Redesigning a minibinder for CheY

The target is the chemotaxis protein CheY from Candidatus Woesearchaeota.

Target sequence: MKLIVVDDDKDVTYSISEALKDLDPKITVRQANSAKECLSLLEKFDPDLIILDVMMSEMNGWELSIKLKGNQKSSLIPIVFLTCLDDPACKRMGLTYGVDYIQKPFDSKTLYKTIKSNILRKGNGN

Starting binder sequence: SEAQRRRYREMFRSPNGQRFMEVYFRLLLAPEPLTEEQQEGLRKVFRALRNGKDPDEAAAEFFANQ

Predicted starting complex, target first:
């Protein structure tokens, strides 16, 4: 299972990478600290899922997701959003449409299950 | 950035914001890539939010562009 985690906070991308590798040593995690870095990684790396922070400074996670969805090479890659938004309405709406939002701080087992579920769901939903 | 957080939260609470986010989520999960028109329409809203526009007004403009 191959992942990209995108967050402009290096402590967040590192913590997620380590937590997921502890739960599943076979996971490959690439870290990106900007939207530009994420797009650059996608030229050479084909992930099964992207973990994407909403609140980034230059291009936020929503804007990046549109760019990813507009490119045939990345349009089918499932996205799990990370957010520090006060988001009960956000979470409920995401669940209604099948878009997962994980609020920071996160539980690593919950994040792992959400990732696995998204990968299986997208493979089955096509 | 706190003002930006407040604006982003309002997208899930304002009438046009909620309607826009429903469209965005449906397009995000659709099997087809976004068309250029879809990308520009969606990006225009999120750019307006980043630039300080009222969330309900930014979303309303999306629906006014038929």
């Amino acid at each position: 299972m191959k992942l990209i985690v995108v967050d402009d906070d290096k402590d967040v991308t590192y913590s997620i990478s380590e937590a997921l590798k502890d739960l599943d040593p076979k996971i490959t995690v690439r870290q990106a600290n900007s939207a530009k870095e994420c797009l650059s990684l996608l030229e050479k790396f084909d992930p099964d899922l992207i973990i994407l922070d909403v609140m980034m400074s230059e291009m936020n996670g929503w804007e990046l997701s549109i760019k990813l969805k507009g490119n045939q090479k990345s349009s089918l890659i499932p996205i799990v959003f990370l957010t520090c938004l006060d988001d009960p309405a956000c979470k409920r709406m995401g669940l209604t449409y099948g878009v997962d939002y994980i609020q920071k701080p996160f539980d690593s087992k919950t994040l792992y299950k959400t990732i696995k579920s998204n990968i299986l769901r997208k493979g089955n939903g096509n | 950035s706190e003002a930006q957080r407040r604006r982003y939260r309002e997208m899930f609470r304002s009438p046009n914001g909620q309607r826009f986010m429903e469209v965005y989520f449906r397009l995000l999960l659709a099997p087809e890539p976004l068309t250029e028109e879809q990308q520009e329409g969606l990006r225009k809203v999120f750019r307006a939010l980043r630039n300080g526009k009222d969330p309900d007004e930014a979303a309303a403009e999306f629906f006014a562009n038929q």

All structures and outcomes here come from computer prediction, with nothing measured in a lab.

The starting binder is the first parent, the design to beat. Its Phe12 touches target Trp62, Ala89, Cys90 and Met93, and its Arg50 forms a salt bridge with target Glu63. True or false: changing Phe12 to Tyr and Arg50 to Trp weakens predicted binding?

Result: True, it is predicted to bind less well. Tyr12 hydrogen-bonds to target Tyr101 but leaves Trp62, and Trp50 loses the salt bridge. Either loss may matter, although binder Arg47 takes over the pairing with Glu63.

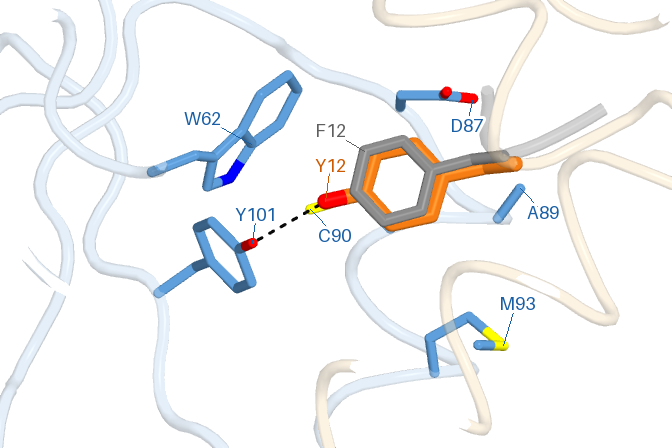
Phe12 to Tyr near target Trp62, Met93 and Tyr101, with the old side chain gray, the new one orange and target residues blue. Here and below, any dashes link polar atoms that lie close in one sampled model; the description keeps to bonds found in a majority of the models.

Binder Arg9 grazes target Leu85 and Asp86, while binder Arg43 rests on target Ile66. Which tag fits Arg9 to Glu with Arg43 to Ala: better, worse or tie?

Result: Better in the prediction, so this variant becomes the parent. Glu9 meets target Leu85 and Asp87 and hydrogen-bonds to the Asp86 backbone, and binder Arg13 now reaches Asp87. Ala43 only brushes Ile66. The gains may outweigh repulsion between Glu9 and Asp87, but neither substitution is tested alone.

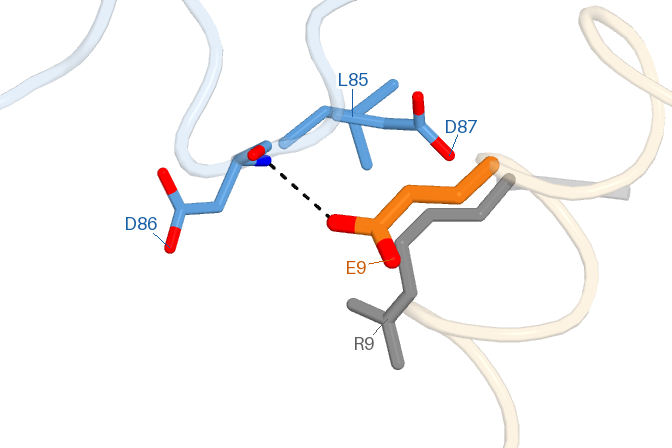
Arg9 to Glu beside target Leu85, Asp86 and Asp87.

Binder Phe25 lies against target Met93, Gly94, Tyr97, Val99 and Tyr101, and binder Arg50 bonds with target Glu63 and the Glu58 backbone. Is Phe25 to Trp with Arg50 to Tyr better than the parent, worse or the same?

Result: Worse, as modelled. Trp25 loses Tyr101, and Tyr50 keeps neither of arginine's bonds. A neutral ring probably suits this acidic patch poorly.

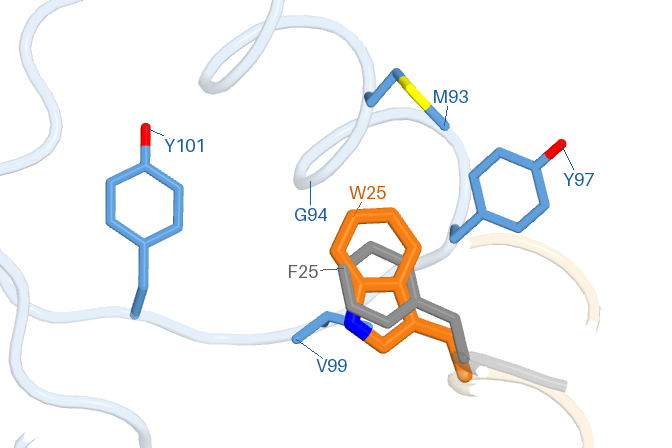
Phe25 to Trp among target Met93, Tyr97, Val99 and Tyr101.

Binder Glu9 hydrogen-bonds to the target's Asp86 backbone, and binder Gln39, in helix 3, touches target Ile66 and Gly70. Where does Glu9 to Ile with Gln39 to Met stand?

Result: About level in predicted binding, and the parent stays. Met39 keeps the same neighbours. Ile9 sheds both the hydrogen bond and the repulsion from target Asp87, which may cancel out.

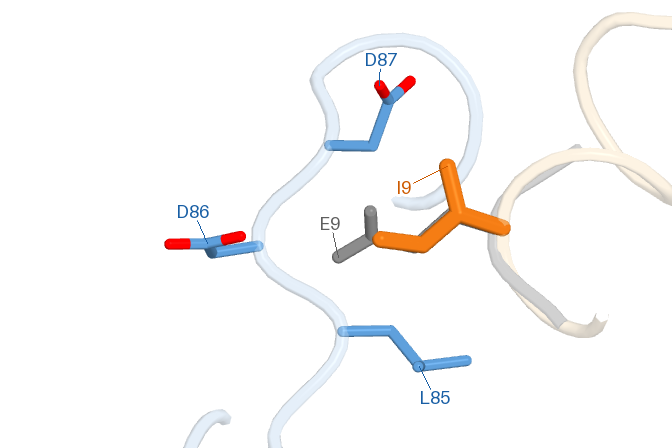
Glu9 to Ile beside target Leu85, Asp86 and Asp87.

Binder Phe12 sits by target Trp62 and Met93, while Leu34, in a binder loop, contacts target Ile66 and Lys69. After Phe12 to Trp and Leu34 to Asn, how does the binder compare with the parent?

Result: It is predicted to bind far worse. Trp12 keeps its partners, though binder Glu9 and Arg13 lose their packing against target Asp87. Asn34 retains a backbone hydrogen bond to Lys69 but leaves Ile66. Lost hydrophobic contact or the bulkier ring could be responsible.

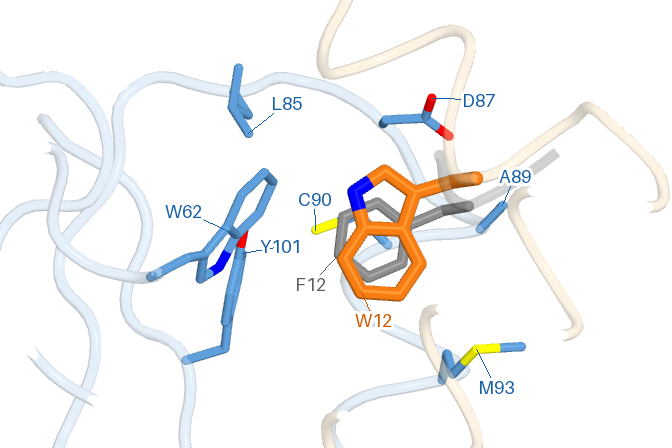
Phe12 to Trp near target Trp62, Ala89, Cys90 and Met93.

Binder Glu9 lies beside target Leu85 and Asp87, and the binder loop's Glu32 hardly reaches target Lys69. True or false: Glu9 to Asp with Glu32 to Leu weakens predicted binding?

Result: False, it is predicted to bind about as well, and the parent stays. Asp9 keeps the backbone hydrogen bond, and its charge conflict simply moves to target Asp86. Leu32 remains peripheral, so little seems to change overall.

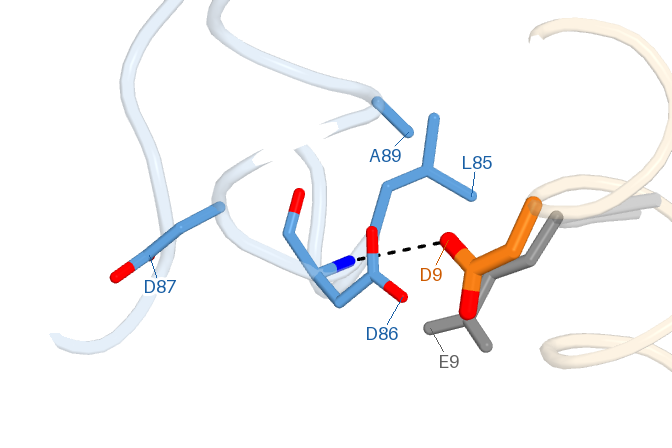
Glu9 to Asp beside target Leu85, Asp86 and Asp87.

Binder Arg26, in helix 2, touches target Tyr97, and binder Leu42, in helix 3, touches target Ile66. Better, worse or tie for Arg26 to Asp with Leu42 to Phe?

Result: Worse, by prediction. Both new residues keep those partners, and binder Tyr24 gains contact with Ile66, so the contacts do not explain the drop.

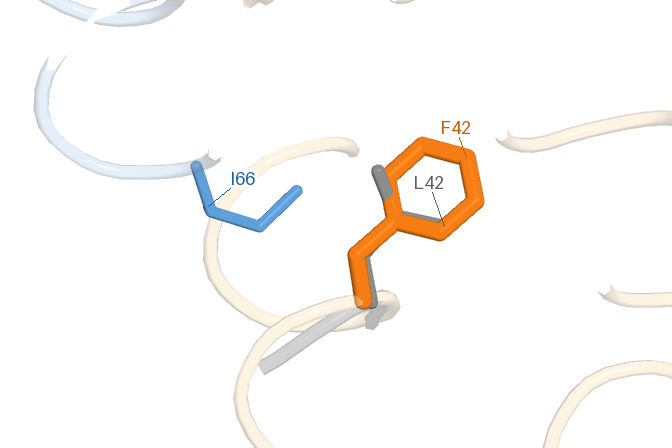
Leu42 to Phe next to target Ile66.

In the binder's helix 2, Met21 spans target Trp62 and Met93, and Arg26 leans on target Tyr97. Is Met21 to Ile with Arg26 to Tyr better, worse or the same?

Result: Worse in the model. Ile21 loses Trp62, and Tyr26 finds no lasting partner. The original long, flexible side chains may reach these aromatic rings more easily.

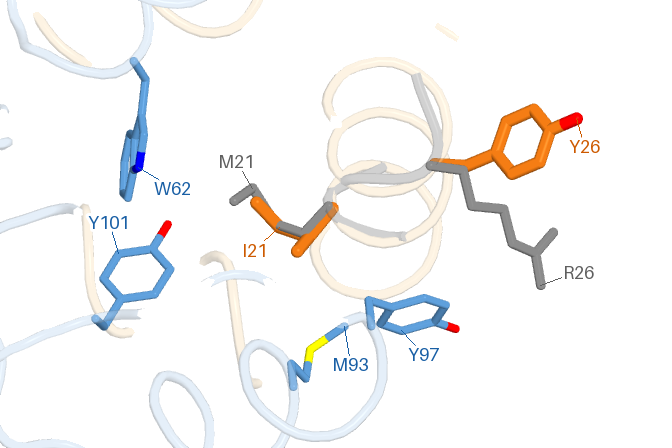
Met21 to Ile and Arg26 to Tyr near target Trp62, Met93 and Tyr97.

Binder Tyr8 nestles among target Val54, Met55, Trp62 and Leu85 and hydrogen-bonds to Asn60, while binder Glu9 bonds to the target's Asp86 backbone. Where does Tyr8 to Phe with Glu9 to Asn stand?

Result: Behind the parent in predicted binding. Asn9 still bonds to Asp86, but Phe8 lacks the hydroxyl that bonded to Asn60. That loss may be a cost when nothing else compensates.

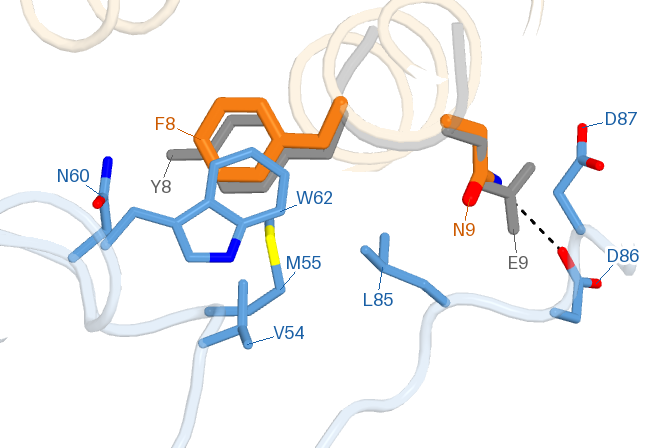
Tyr8 to Phe and Glu9 to Asn near target Asn60, Trp62, Leu85 and Asp86.

Binder Tyr8 bonds to target Asn60, and binder Phe25 covers the patch around target Met93 and Val99. After Tyr8 to Phe and Phe25 to Val, how does the binder compare?

Result: It is expected to bind worse. Phe8 loses the hydrogen bond and target Leu85, while Val25 falls short of target Gly94 and Tyr101. Valine is probably too small for this patch.

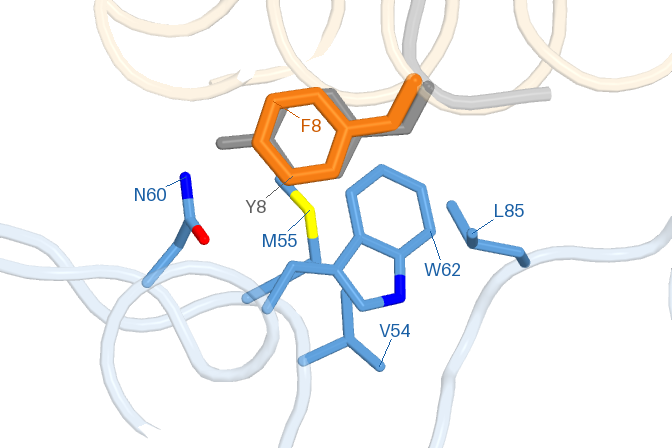
Tyr8 to Phe among target Met55, Asn60, Trp62 and Leu85.

Binder Phe12 contacts target Trp62 and Met93, and the binder loop's Pro33 meets target Gln72 and Ser75. True or false: Phe12 to Tyr with Pro33 to Glu weakens predicted binding?

Result: True, and the predicted drop is large. Tyr12 keeps its neighbours, but Glu33 makes no stable contact. Binder Ala30 loses its backbone hydrogen bond to target Lys69, and binder Leu34 leaves target Ile66. Proline's rigidity may hold this loop in place.

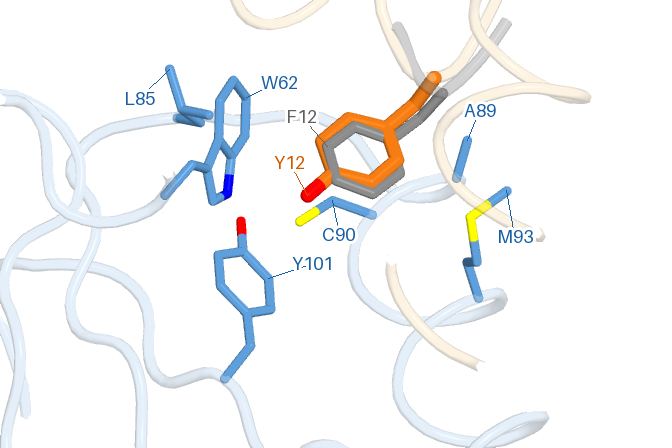
Phe12 to Tyr near target Trp62, Ala89, Cys90 and Met93.

Binder Tyr24 touches target Trp62 and hydrogen-bonds to Ser65, while binder Leu29 rests against target Gly98 and Val99. Which tag fits Tyr24 to His with Leu29 to Ile: better, worse or tie?

Result: Worse, by a wide predicted margin. His24 preserves both interactions, while Ile29 only skims the target. A smaller, more polar ring and looser packing may contribute, though the contacts hardly explain so large a fall.

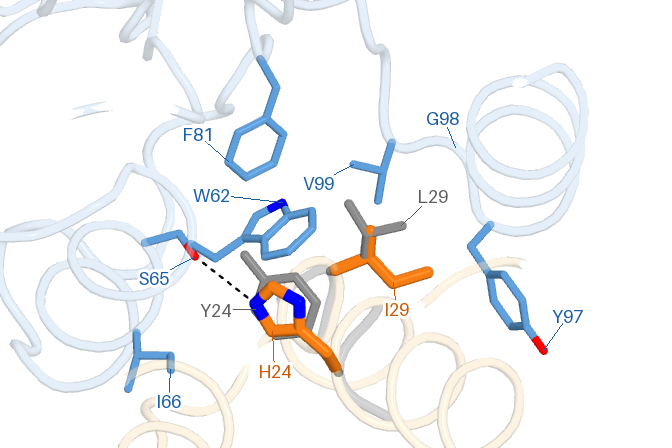
Tyr24 to His and Leu29 to Ile near target Trp62, Ser65, Gly98 and Val99.

Binder Arg13 forms a salt bridge with target Asp87, and binder Tyr24 engages target Trp62 and Ser65. Is Arg13 to His with Tyr24 to Ala better, worse or the same?

Result: Far worse, as computed. His13 trades the salt bridge for a hydrogen bond, Ala24 loses its hold on the target, and binder Leu28 shifts off target Phe81. Removing the tyrosine ring is a plausible cause, but it is not isolated.

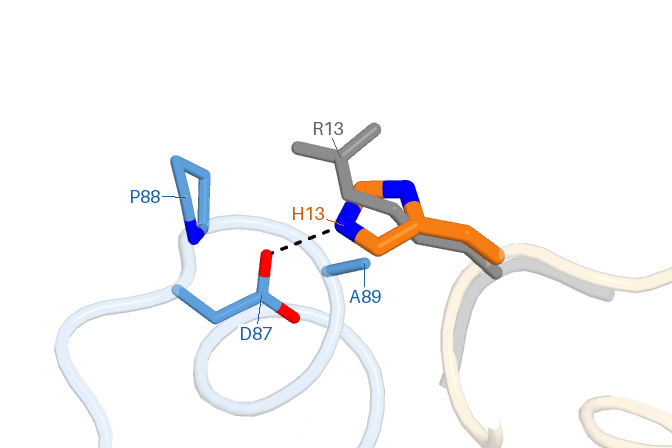
Arg13 to His beside target Asp87, Pro88 and Ala89.

Binder Phe12 adjoins target Cys90 and Met93. Binder Leu28 reaches target Phe81 and bonds through its backbone to target Lys69. Where does Phe12 to Tyr with Leu28 to Val stand?

Result: Behind the parent in the prediction. Tyr12 leaves Cys90 and picks up target Leu85, Arg92 and Tyr97. Val28 touches Lys69 but loses the hydrogen bond and Phe81, suggesting that leucine's length matters.

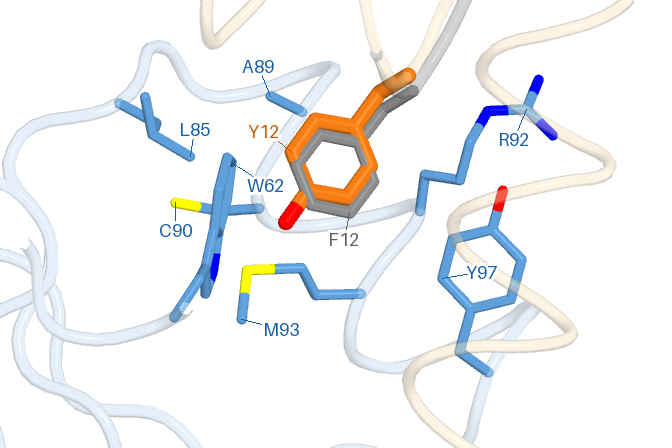
Phe12 to Tyr near target Trp62, Arg92, Met93 and Tyr97.

Binder Phe25 covers the target's Met93 patch, and binder Phe46 lies against target Trp62 and Ile66. After Phe25 to Leu and Phe46 to Tyr, how does the binder compare?

Result: Its modelled binding is worse. Tyr46 adds contact with target Glu63, but Leu25 retains only target Tyr97 and Val99. Again, a smaller side chain seems to underfill the patch.

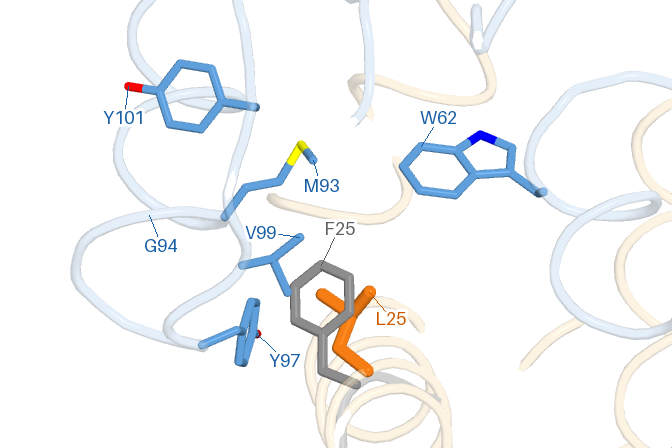
Phe25 to Leu among target Met93, Tyr97, Val99 and Tyr101.

Binder Tyr8 hydrogen-bonds to target Asn60, and binder Ala43 scarcely reaches target Ile66. True or false: Tyr8 to Phe with Ala43 to Leu weakens predicted binding?

Result: False, it is predicted to bind better and becomes the parent. Leu43 settles against target Glu63 and Ile66, Phe8 keeps only target Met55 and Trp62, and binder Phe12 gains target Arg92. Since the earlier Phe8 variants fall behind, leucine's added packing is the likelier source of the gain, though no variant isolates it.

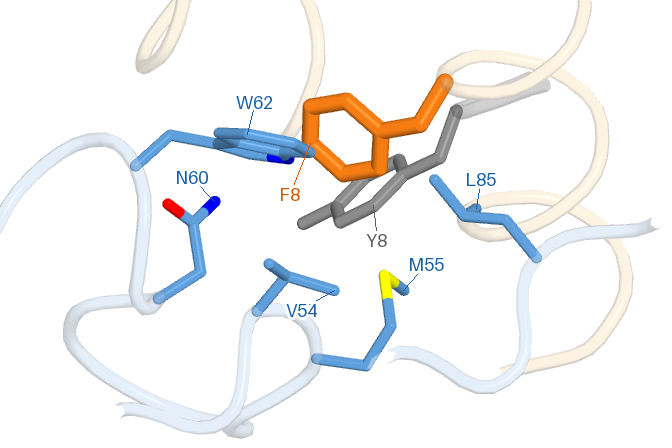
Tyr8 to Phe near target Met55, Asn60 and Trp62.

In this parent, Gln4 grazes target Met55, and Leu29 brushes target Tyr97, Gly98 and Val99. Better, worse or tie for Gln4 to Glu with Leu29 to Gln?

Result: Worse in the prediction. Glu4 now contacts Met55, and Gln29 touches Val99 and hydrogen-bonds to target Lys122, while binder Phe12 loses its backbone bond to target Arg92. Placing polar groups against hydrophobic residues may cost more than the new contacts return.

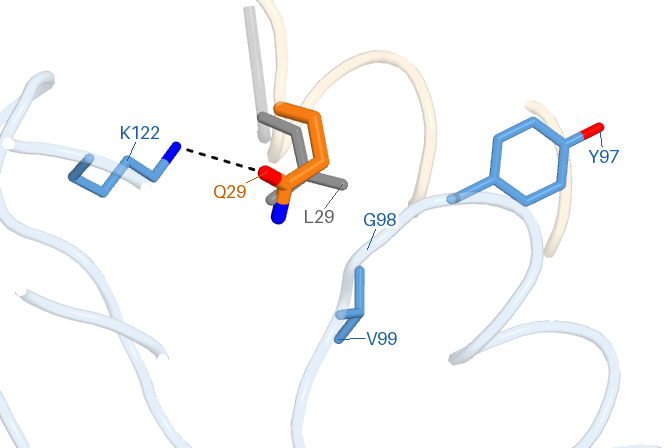
Leu29 to Gln near target Tyr97, Val99 and Lys122.

The best design carries Tyr8 to Phe, Arg9 to Glu and Arg43 to Leu, the last by way of alanine. It is predicted to bind far better than the start, with a confidently modelled interface.

Final binder sequence: SEAQRRRFEEMFRSPNGQRFMEVYFRLLLAPEPLTEEQQEGLLKVFRALRNGKDPDEAAAEFFANQ

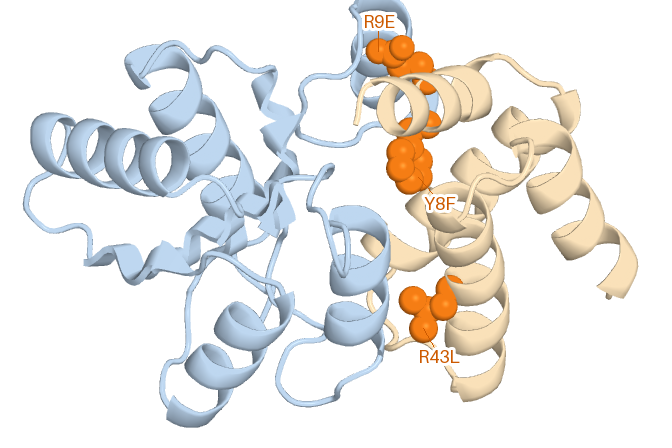
The final complex, with the target pale blue, the binder pale orange and side chains that differ from the start as orange spheres.

Because the substitutions come in pairs, lessons about single positions are inferences. The predictions favor a binder that covers the target's hydrophobic surface around Trp62, Met93 and Tyr97 with Phe12, Met21, Tyr24 and Phe25, supported by an aromatic ring at position 8. They favor binder Leu28 reaching target Phe81, binder Pro33 and Leu34 holding the loop beside target Lys69, and leucine at binder position 43 against target Ile66.

At the edges, they favor binder Arg13 facing target Asp86 or Asp87, and binder Arg50 facing target Glu63. Binder position 9 appears tolerant of Glu, Asp or Ile, and positions 32 and 39 also show some freedom. The changes to avoid in the binder are resizing the rings at 12, 24 and 25, shortening Leu28, putting polar side chains at 29, 33 or 34, and exchanging Arg50 for an aromatic residue.